Designing a minibinder against a DUF2007 domain-containing protein

The starting design is a helical minibinder of 91 residues that rests its first, fourth and fifth helices against a DUF2007 domain-containing protein from Betaproteobacteria.

Target sequence: MLTRIYAAQSCPEAEIVISLLRVDGLHPLDLERSPNVCLAGADLWYYVRIPTDEVEAARNILRSTGFERGLA

Starting binder sequence: SDDLEAILRILSEYKASGKLNPKDRIEALRELSEEFGFDEEFVAEVEELLEKGEKDTKKFREIRRKALKKPGHSPIAALYLVAFLFALAAQ

Co-folded model of the target and the binder:
């Protein structure tokens, strides 16, 4: 089961978040295999999804590396 | 942070070119190392990983650990740099 962990404002931002989590051994979903794009008002969002049992570890990593703004 | 913004800018520039060939990856690495002050030994080790298309996350964690222990390196820049390098290697 997958959970949305982060909403990025650009594709490069989402790619960095995914790589950051993967280097630490977590398993976020690839953007290419799952369209994680959603229109919110006039903006496009790139959602990072991760197995639900990895959410707490992912939130801690993202908070400590300056990605708290987009945390879901 | 200024470090994250710099990394996102460089990644966006190489992604906008339509592809990331090996020469572009090494240029991105060298631009980052000049900006963040990484030494030549670190840069050479990372270039080897990029040329091989290394995908073992343990290798990238080891590189990160070495970068975090060197005096003069920003801890947060090392985290972003290694994430950026892994994204490039996964191409």
């Amino acid at each position: 089961m997958l959970t949305r962990i982060y909403a990025a404002q650009s594709c490069p931002e989402a790619e960095i978040v995914i790589s950051l989590l993967r280097v630490d051994g977590l398993h976020p979903l690839d953007l290419e295999r799952s369209p994680n794009v959603c229109l919110a008002g006039a903006d496009l969002w790139y959602y990072v999804r991760i197995p639900t049992d990895e959410v707490e570890a992912a939130r801690n990593i993202l908070r400590s590396t300056g990605f708290e703004r987009g945390l879901a | 942070s200024d470090d994250l913004e710099a990394i996102l800018r460089i990644l966006s520039e190489y992604k906008a070119s339509g592809k990331l060939n090996p020469k572009d990856r090494i240029e991105a690495l060298r631009e980052l190392s000049e900006e963040f002050g990484f030494d030549e030994e670190f840069v050479a080790e990372v270039e080897e990983l990029l040329e091989k298309g290394e995908k073992d996350t343990k290798k990238f964690r080891e590189i990160r650990r070495k970068a975090l222990k060197k005096p003069g390196h920003s801890p947060i820049a090392a985290l972003y740099l290694v994430a950026f390098l892994f994204a490039l290697a996964a191409q």

The binder's first helix covers the target's Pro12, Glu13, Glu15 and Ile16, and its fourth meets the target's Val23 and Asp24. The fifth lies along the same target helix and reaches over to the target's Thr65 and Phe67. Every structure and outcome described here comes from computation, with predicted complexes judged at their interface and nothing measured. Substitutions are always in the binder, and each design is built on and compared with the current lead, initially the starting design.

The first design puts aspartate in place of Leu8, methionine in place of Lys15, proline in place of Leu79 and methionine in place of Phe86. It comes out behind in the prediction, with no reliable pose. Leu8 lies against the target's Pro12, Glu13 and Ile16, where an acid would plausibly be unwelcome. Methionine also cannot keep Lys15's salt bridge to the target's Glu15, and proline tends to disrupt helices.

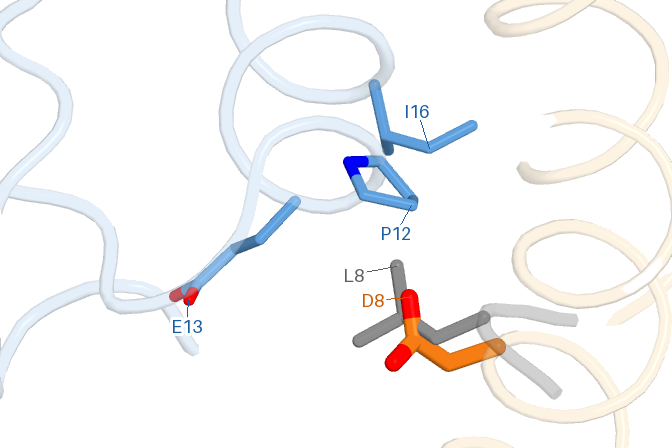
Aspartate in place of Leu8, overlaid on the earlier pose, with the old side chain gray, the new one orange and the target's Pro12, Glu13 and Ile16 blue. Throughout, dashed lines are the polar contacts of just the one model drawn; the text counts only contacts that most of the models share.

Lysine in place of Arg61, glutamate in place of Arg64 and valine in place of Ile76 are together disfavored by the calculation. The binder cannot be placed confidently. In the lead, Arg61 hydrogen-bonds to the backbone of the target's Val23, and Arg64 pairs with the target's Asp24. Reversing that second charge probably turns attraction into repulsion.

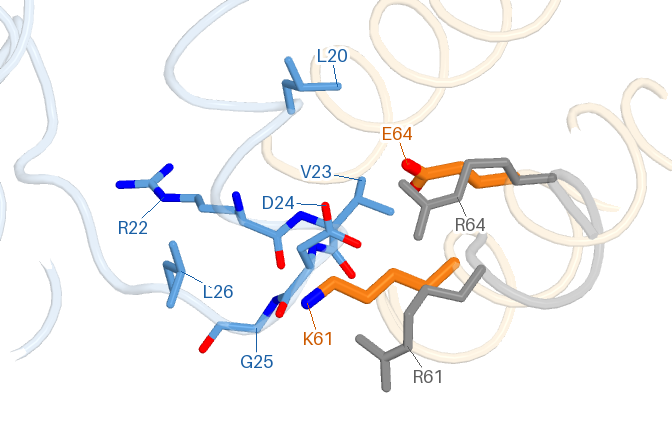
Lysine in place of Arg61 and glutamate in place of Arg64, overlaid on the earlier pose near the target's Val23 and Asp24.

With phenylalanine in place of Ser12 and leucine in place of Arg61, the design comes out behind in the prediction. Its pose is uncertain. Ser12 only grazes the target's Pro12, so a ring may not fit, and leucine cannot donate Arg61's hydrogen bond.

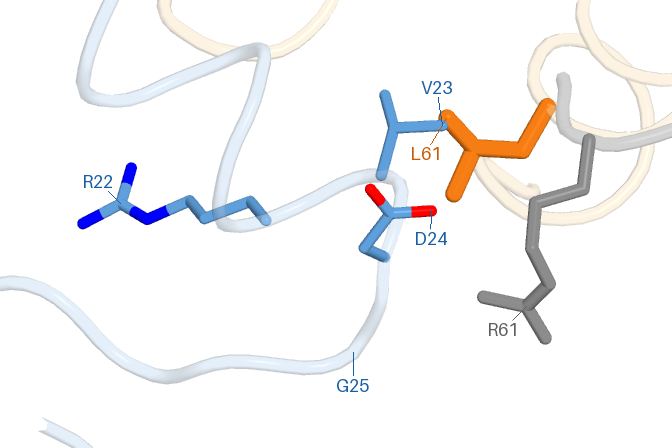
Leucine in place of Arg61, overlaid on the earlier pose beside the target's Val23 and Asp24.

Isoleucine in place of Leu11 and phenylalanine in place of Arg61 are predicted to destabilize the complex. No dependable pose emerges. Arg61's hydrogen bond is again impossible, and isoleucine, which branches near the backbone, may fit the target's Pro12 and Ile16 less well than leucine.

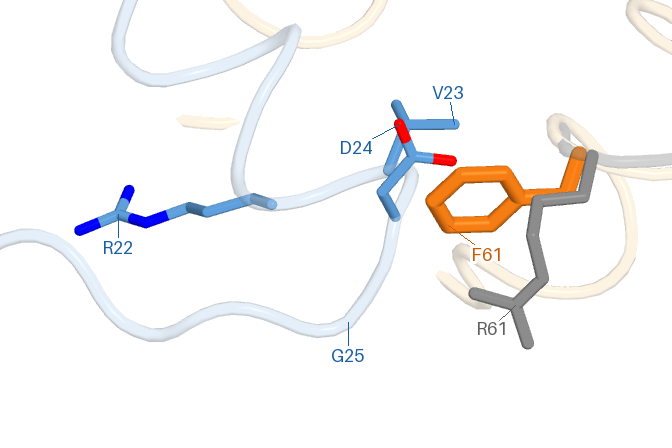
Phenylalanine in place of Arg61, overlaid on the earlier pose near the target's Val23 and Asp24.

The next design has tyrosine in place of Leu11 and leucine in place of Tyr80. It comes out far ahead in the prediction and becomes the current lead. Tyr11 keeps leucine's contacts with the target's Pro12 and Ile16, and adds packing and a hydrogen bond to the target's Glu15. A ring tipped with a hydroxyl suits this nonpolar patch bordered by an acid. Leu80 stays against the target's Phe67 but gives up Tyr80's packing and backbone hydrogen bond at the target's Thr65, which the binder's Leu79 now leans on. Either substitution could account for the gain.

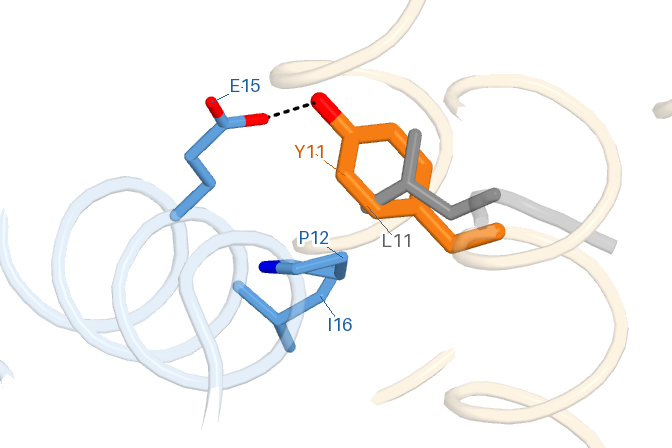
Tyrosine in place of Leu11, with the target's Pro12, Glu15 and Ile16.

Isoleucine in place of Leu4, phenylalanine in place of Leu8, isoleucine in place of Tyr11 and glutamine in place of Arg61 are strongly disfavored by the calculation. With no trustworthy pose, the cause is open. Tyr11's hydrogen bond is removed, and the side chains covering the target's Ile16 and Phe67 change shape all at once.

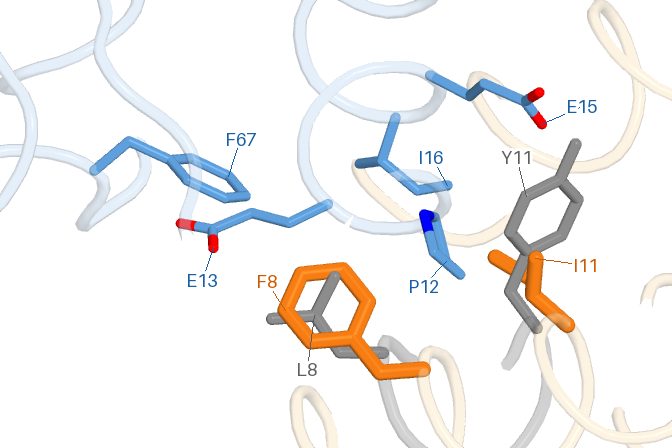
Phenylalanine in place of Leu8 and isoleucine in place of Tyr11, near the target's Pro12, Glu15 and Ile16.

Leucine in place of Tyr11, with tyrosine in place of Leu79, comes out about level in the prediction, so the lead is unchanged. Leu11 loses the target's Glu15, while Tyr79 adds the target's Leu20 to its contact with Thr65. The new packing may offset the loss, and tyrosine at position 11 is evidently not indispensable.

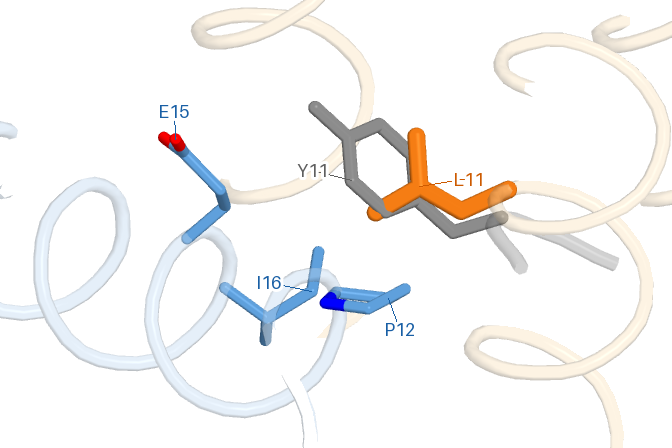
Leucine in place of Tyr11, beside the target's Pro12, Glu15 and Ile16.

Putting lysine in place of Arg64 and leucine in place of Ala83 is predicted to destabilize the complex greatly. The binder finds no convincing position. Lysine keeps the charge that pairs with the target's Asp24, though with less reach. Ala83 sits close against the target's Ser19 and Leu20, where a larger side chain may force the helices apart.

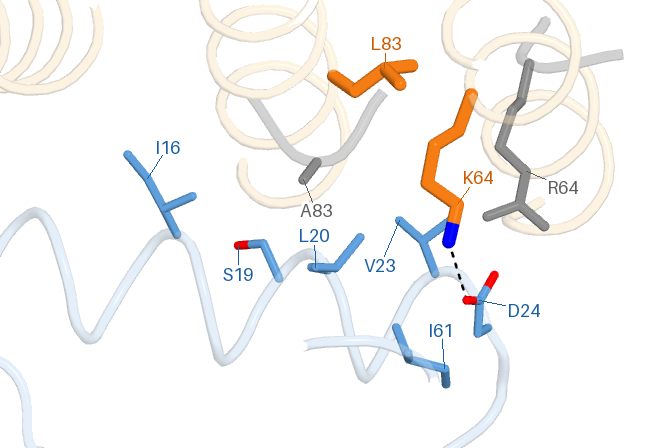
Lysine in place of Arg64 and leucine in place of Ala83, with the target's Ser19, Leu20 and Asp24.

A design with leucine in place of Tyr11 and serine in place of Thr57 comes out far behind in the prediction. Leu11 again loses the target's Glu15, and Ser57, lacking threonine's methyl group, only brushes the target's Val23. Since Leu11 was tolerated alongside Tyr79, the difference could reflect poorer packing at position 57, the absence of Tyr79, or both.

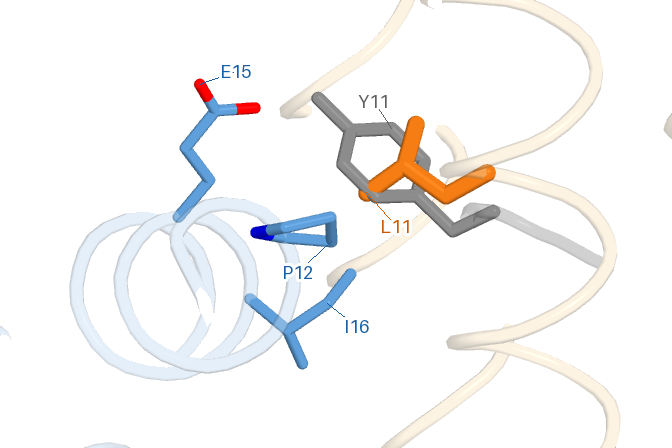
Leucine in place of Tyr11, near the target's Pro12, Glu15 and Ile16.

Arginine in place of Leu4, leucine in place of Phe38 and tyrosine in place of Phe86 are favored by the calculation, and all enter the current lead. Arg4 still lies against the target's Gly66 and Phe67, and adds a salt bridge to its Glu13 and a hydrogen bond to the Gly66 backbone. Arginine's long stem can pack while its charged tip finds polar partners. Tyr86 keeps the same target neighbors, Ser19, Arg22 and Val23, and loop position 38 makes no lasting target contact. Arg4 is thus the likeliest contributor, though it is not tested alone.

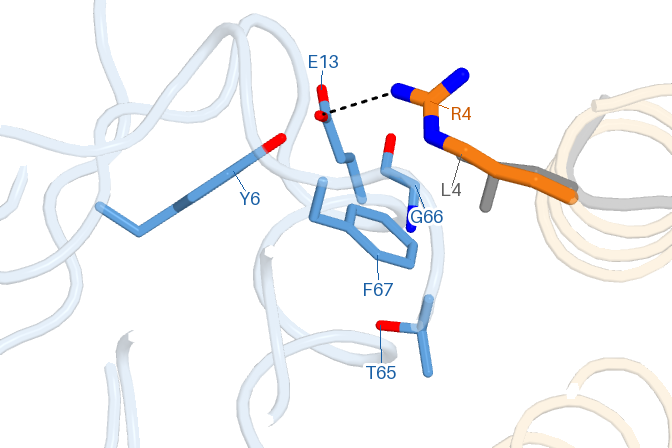
Arginine in place of Leu4, with the target's Glu13, Gly66 and Phe67.

With valine in place of Tyr11 and glycine in place of Tyr86, the design is heavily disfavored by the calculation. Its placement is unresolved. Losing both rings probably uncovers the target's helix at Pro12 and Ile16 and again from Ser19 to Val23.

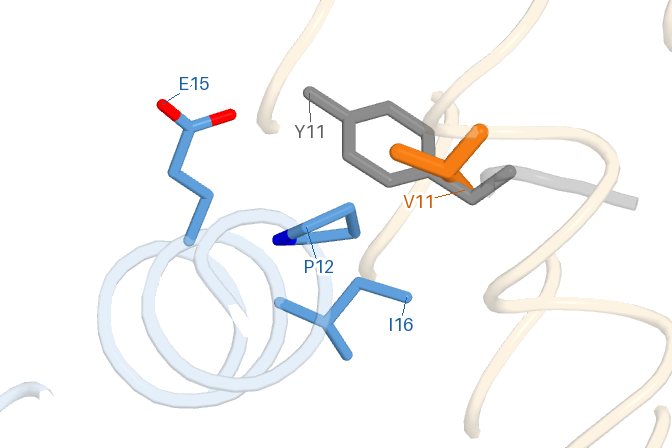
Valine in place of Tyr11, beside the target's Pro12, Glu15 and Ile16.

Tyrosine in place of Arg4 and glutamate in place of Arg64 come out far behind in the prediction. No firm pose is found. Neither can keep its predecessor's salt bridge, to the target's Glu13 and Asp24 respectively, which may explain the drop.

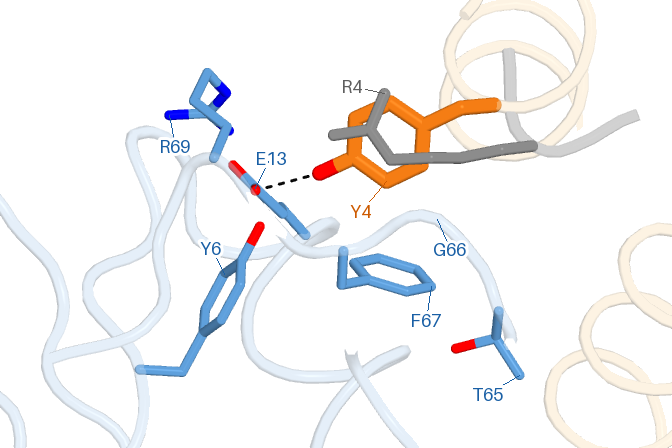
Tyrosine in place of Arg4, near the target's Glu13, Gly66 and Phe67.

Next come isoleucine in place of Arg4, valine in place of Ile7, phenylalanine in place of Tyr11 and glycine in place of Arg64, a set predicted to destabilize the complex severely. The pose is unreliable. These side chains cannot make the lead's polar bonds from those positions to the target's Glu13, Glu15 and Asp24, and valine offers less surface to its Ile16.

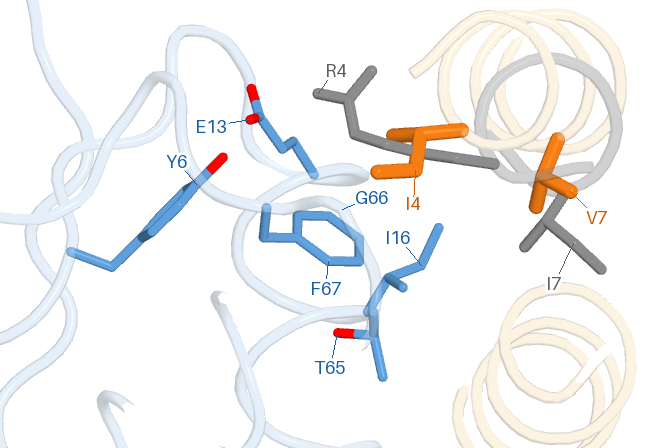
Isoleucine in place of Arg4 and valine in place of Ile7, with the target's Glu13, Ile16 and Phe67.

The calculation strongly disfavors valine in place of Lys15, methionine in place of Phe60, phenylalanine in place of Arg64 and methionine in place of Leu80. It settles on no clear pose. The charges facing the target's Glu15 and Asp24 are gone, which may matter more than having flexible methionines at the positions that met its Val23 and Phe67.

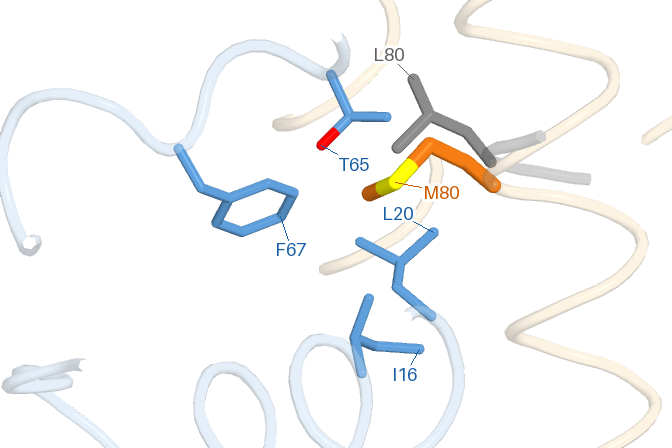
Methionine in place of Leu80, near the target's Leu20, Thr65 and Phe67.

Serine in place of Phe60, glutamate in place of Arg64 and phenylalanine in place of Tyr86 put the design far behind in the prediction. Glu64 sits near the target's Asp24, acid against acid. Ser60 loses the target's Val23, as do the binder's Thr57 packing and Arg61 hydrogen bond, and Phe86 merely skims the target's Ser19. Phenylalanine packed well here in earlier leads, so its retreat probably reflects a general loosening at this end.

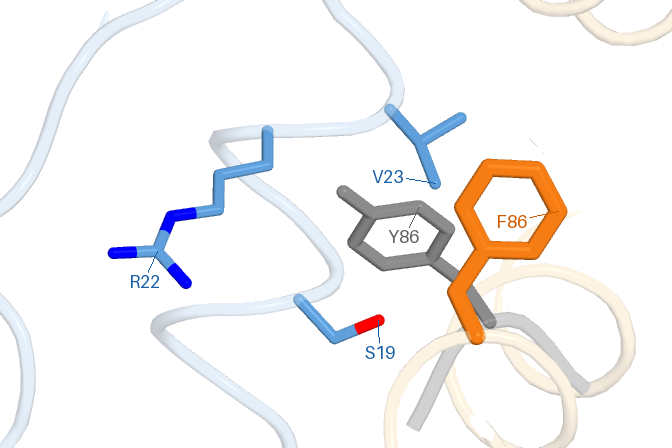
Phenylalanine in place of Tyr86, with the target's Ser19, Arg22 and Val23.

Arginine in place of Lys15, glutamine in place of Pro71, serine in place of Leu79 and alanine in place of Val82 are predicted to stabilize the complex, and this becomes the current lead. Arg15 keeps lysine's packing on the target's Pro12 and salt bridge to its Glu15. Ser79 and Ala82 make lighter contact than their predecessors with the target's Thr65 and Val23, and position 71 stays off the interface. The contacts do not explain the gain.

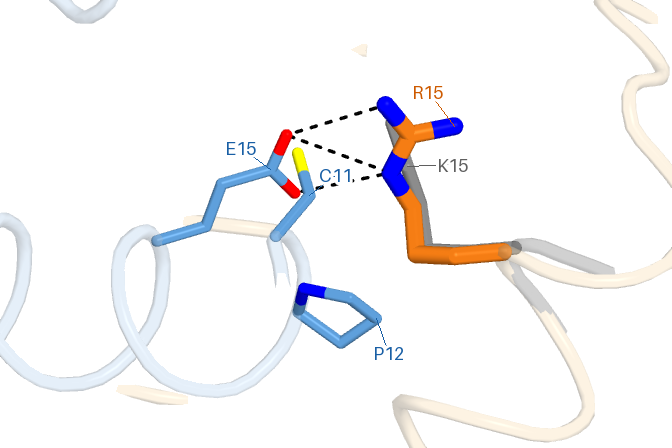
Arginine in place of Lys15, beside the target's Cys11, Pro12 and Glu15.

A design carrying glutamate in place of Arg61, methionine in place of Leu80, glutamate in place of Ala83 and aspartate in place of Phe84 is strongly disfavored by the calculation. It has no credible pose. Acids now occupy positions that met the target's nonpolar Val23, Leu20 and Ile16, where burying charge is likely to be costly.

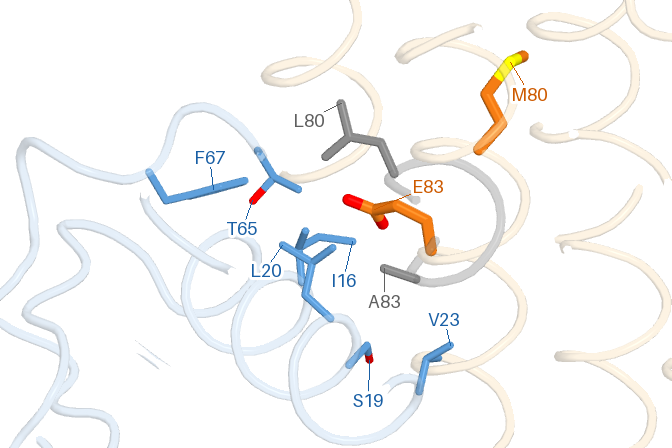
Glutamate in place of Ala83 and methionine in place of Leu80, overlaid on the earlier pose near the target's Ser19, Leu20 and Phe67.

Alanine in place of Thr57, alanine in place of Phe60 and valine in place of Ala77 come out far behind in the prediction. Thr57 had rested on the target's Arg22 and Val23, with Phe60 just reaching Val23, and neither alanine keeps a stable contact. Position 77 has none before or after. The binder's Ile7 and Leu8 also lose the target's Ile16 and Phe67 respectively, suggesting a wider shift.

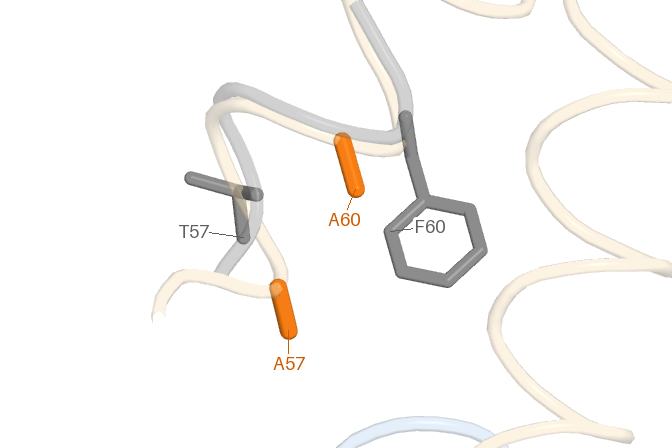
Alanine in place of Thr57 and of Phe60, with the old binder overlaid on the new pose and no target residue near enough to draw.

The best design overall is the lead that introduced Arg15. It retains Arg4, Tyr11, Leu38, Gln71, Ser79, Leu80, Ala82 and Tyr86, comes out far ahead of the start in the prediction, and has a confidently modelled interface.

Final binder sequence: SDDREAILRIYSEYRASGKLNPKDRIEALRELSEEFGLDEEFVAEVEELLEKGEKDTKKFREIRRKALKKQGHSPIAASLLAAFLYALAAQ

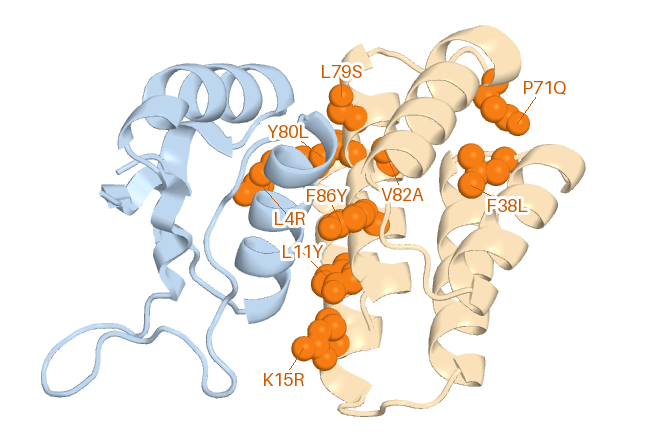
The whole final complex, with the target pale blue, the binder pale orange and side chains that differ from the start as orange spheres.

Against this target, the predictions favor nonpolar packing edged with positive charge. In the binder, Ile7, Leu8, Tyr11 and Phe84 cover the target's Ile16, Leu80 meets its Phe67, a small Ala83 fits against its Ser19 and Leu20, and Thr57 and an aromatic ring at position 86 cover its Arg22 and Val23. Arginines at binder positions 4, 15 and 64 pair with the target's Glu13, Glu15 and Asp24, while Tyr11 hydrogen-bonds to that Glu15 and Arg61 to the target's backbone at Val23. The calculation disfavors designs with acids at binder positions 8, 61, 64, 83 or 84, bulk at 83, or trimmed side chains at 57, 60 or 86, and every design that replaces Arg61 or Arg64. Because substitutions always came in groups, these preferences remain inferences about individual positions.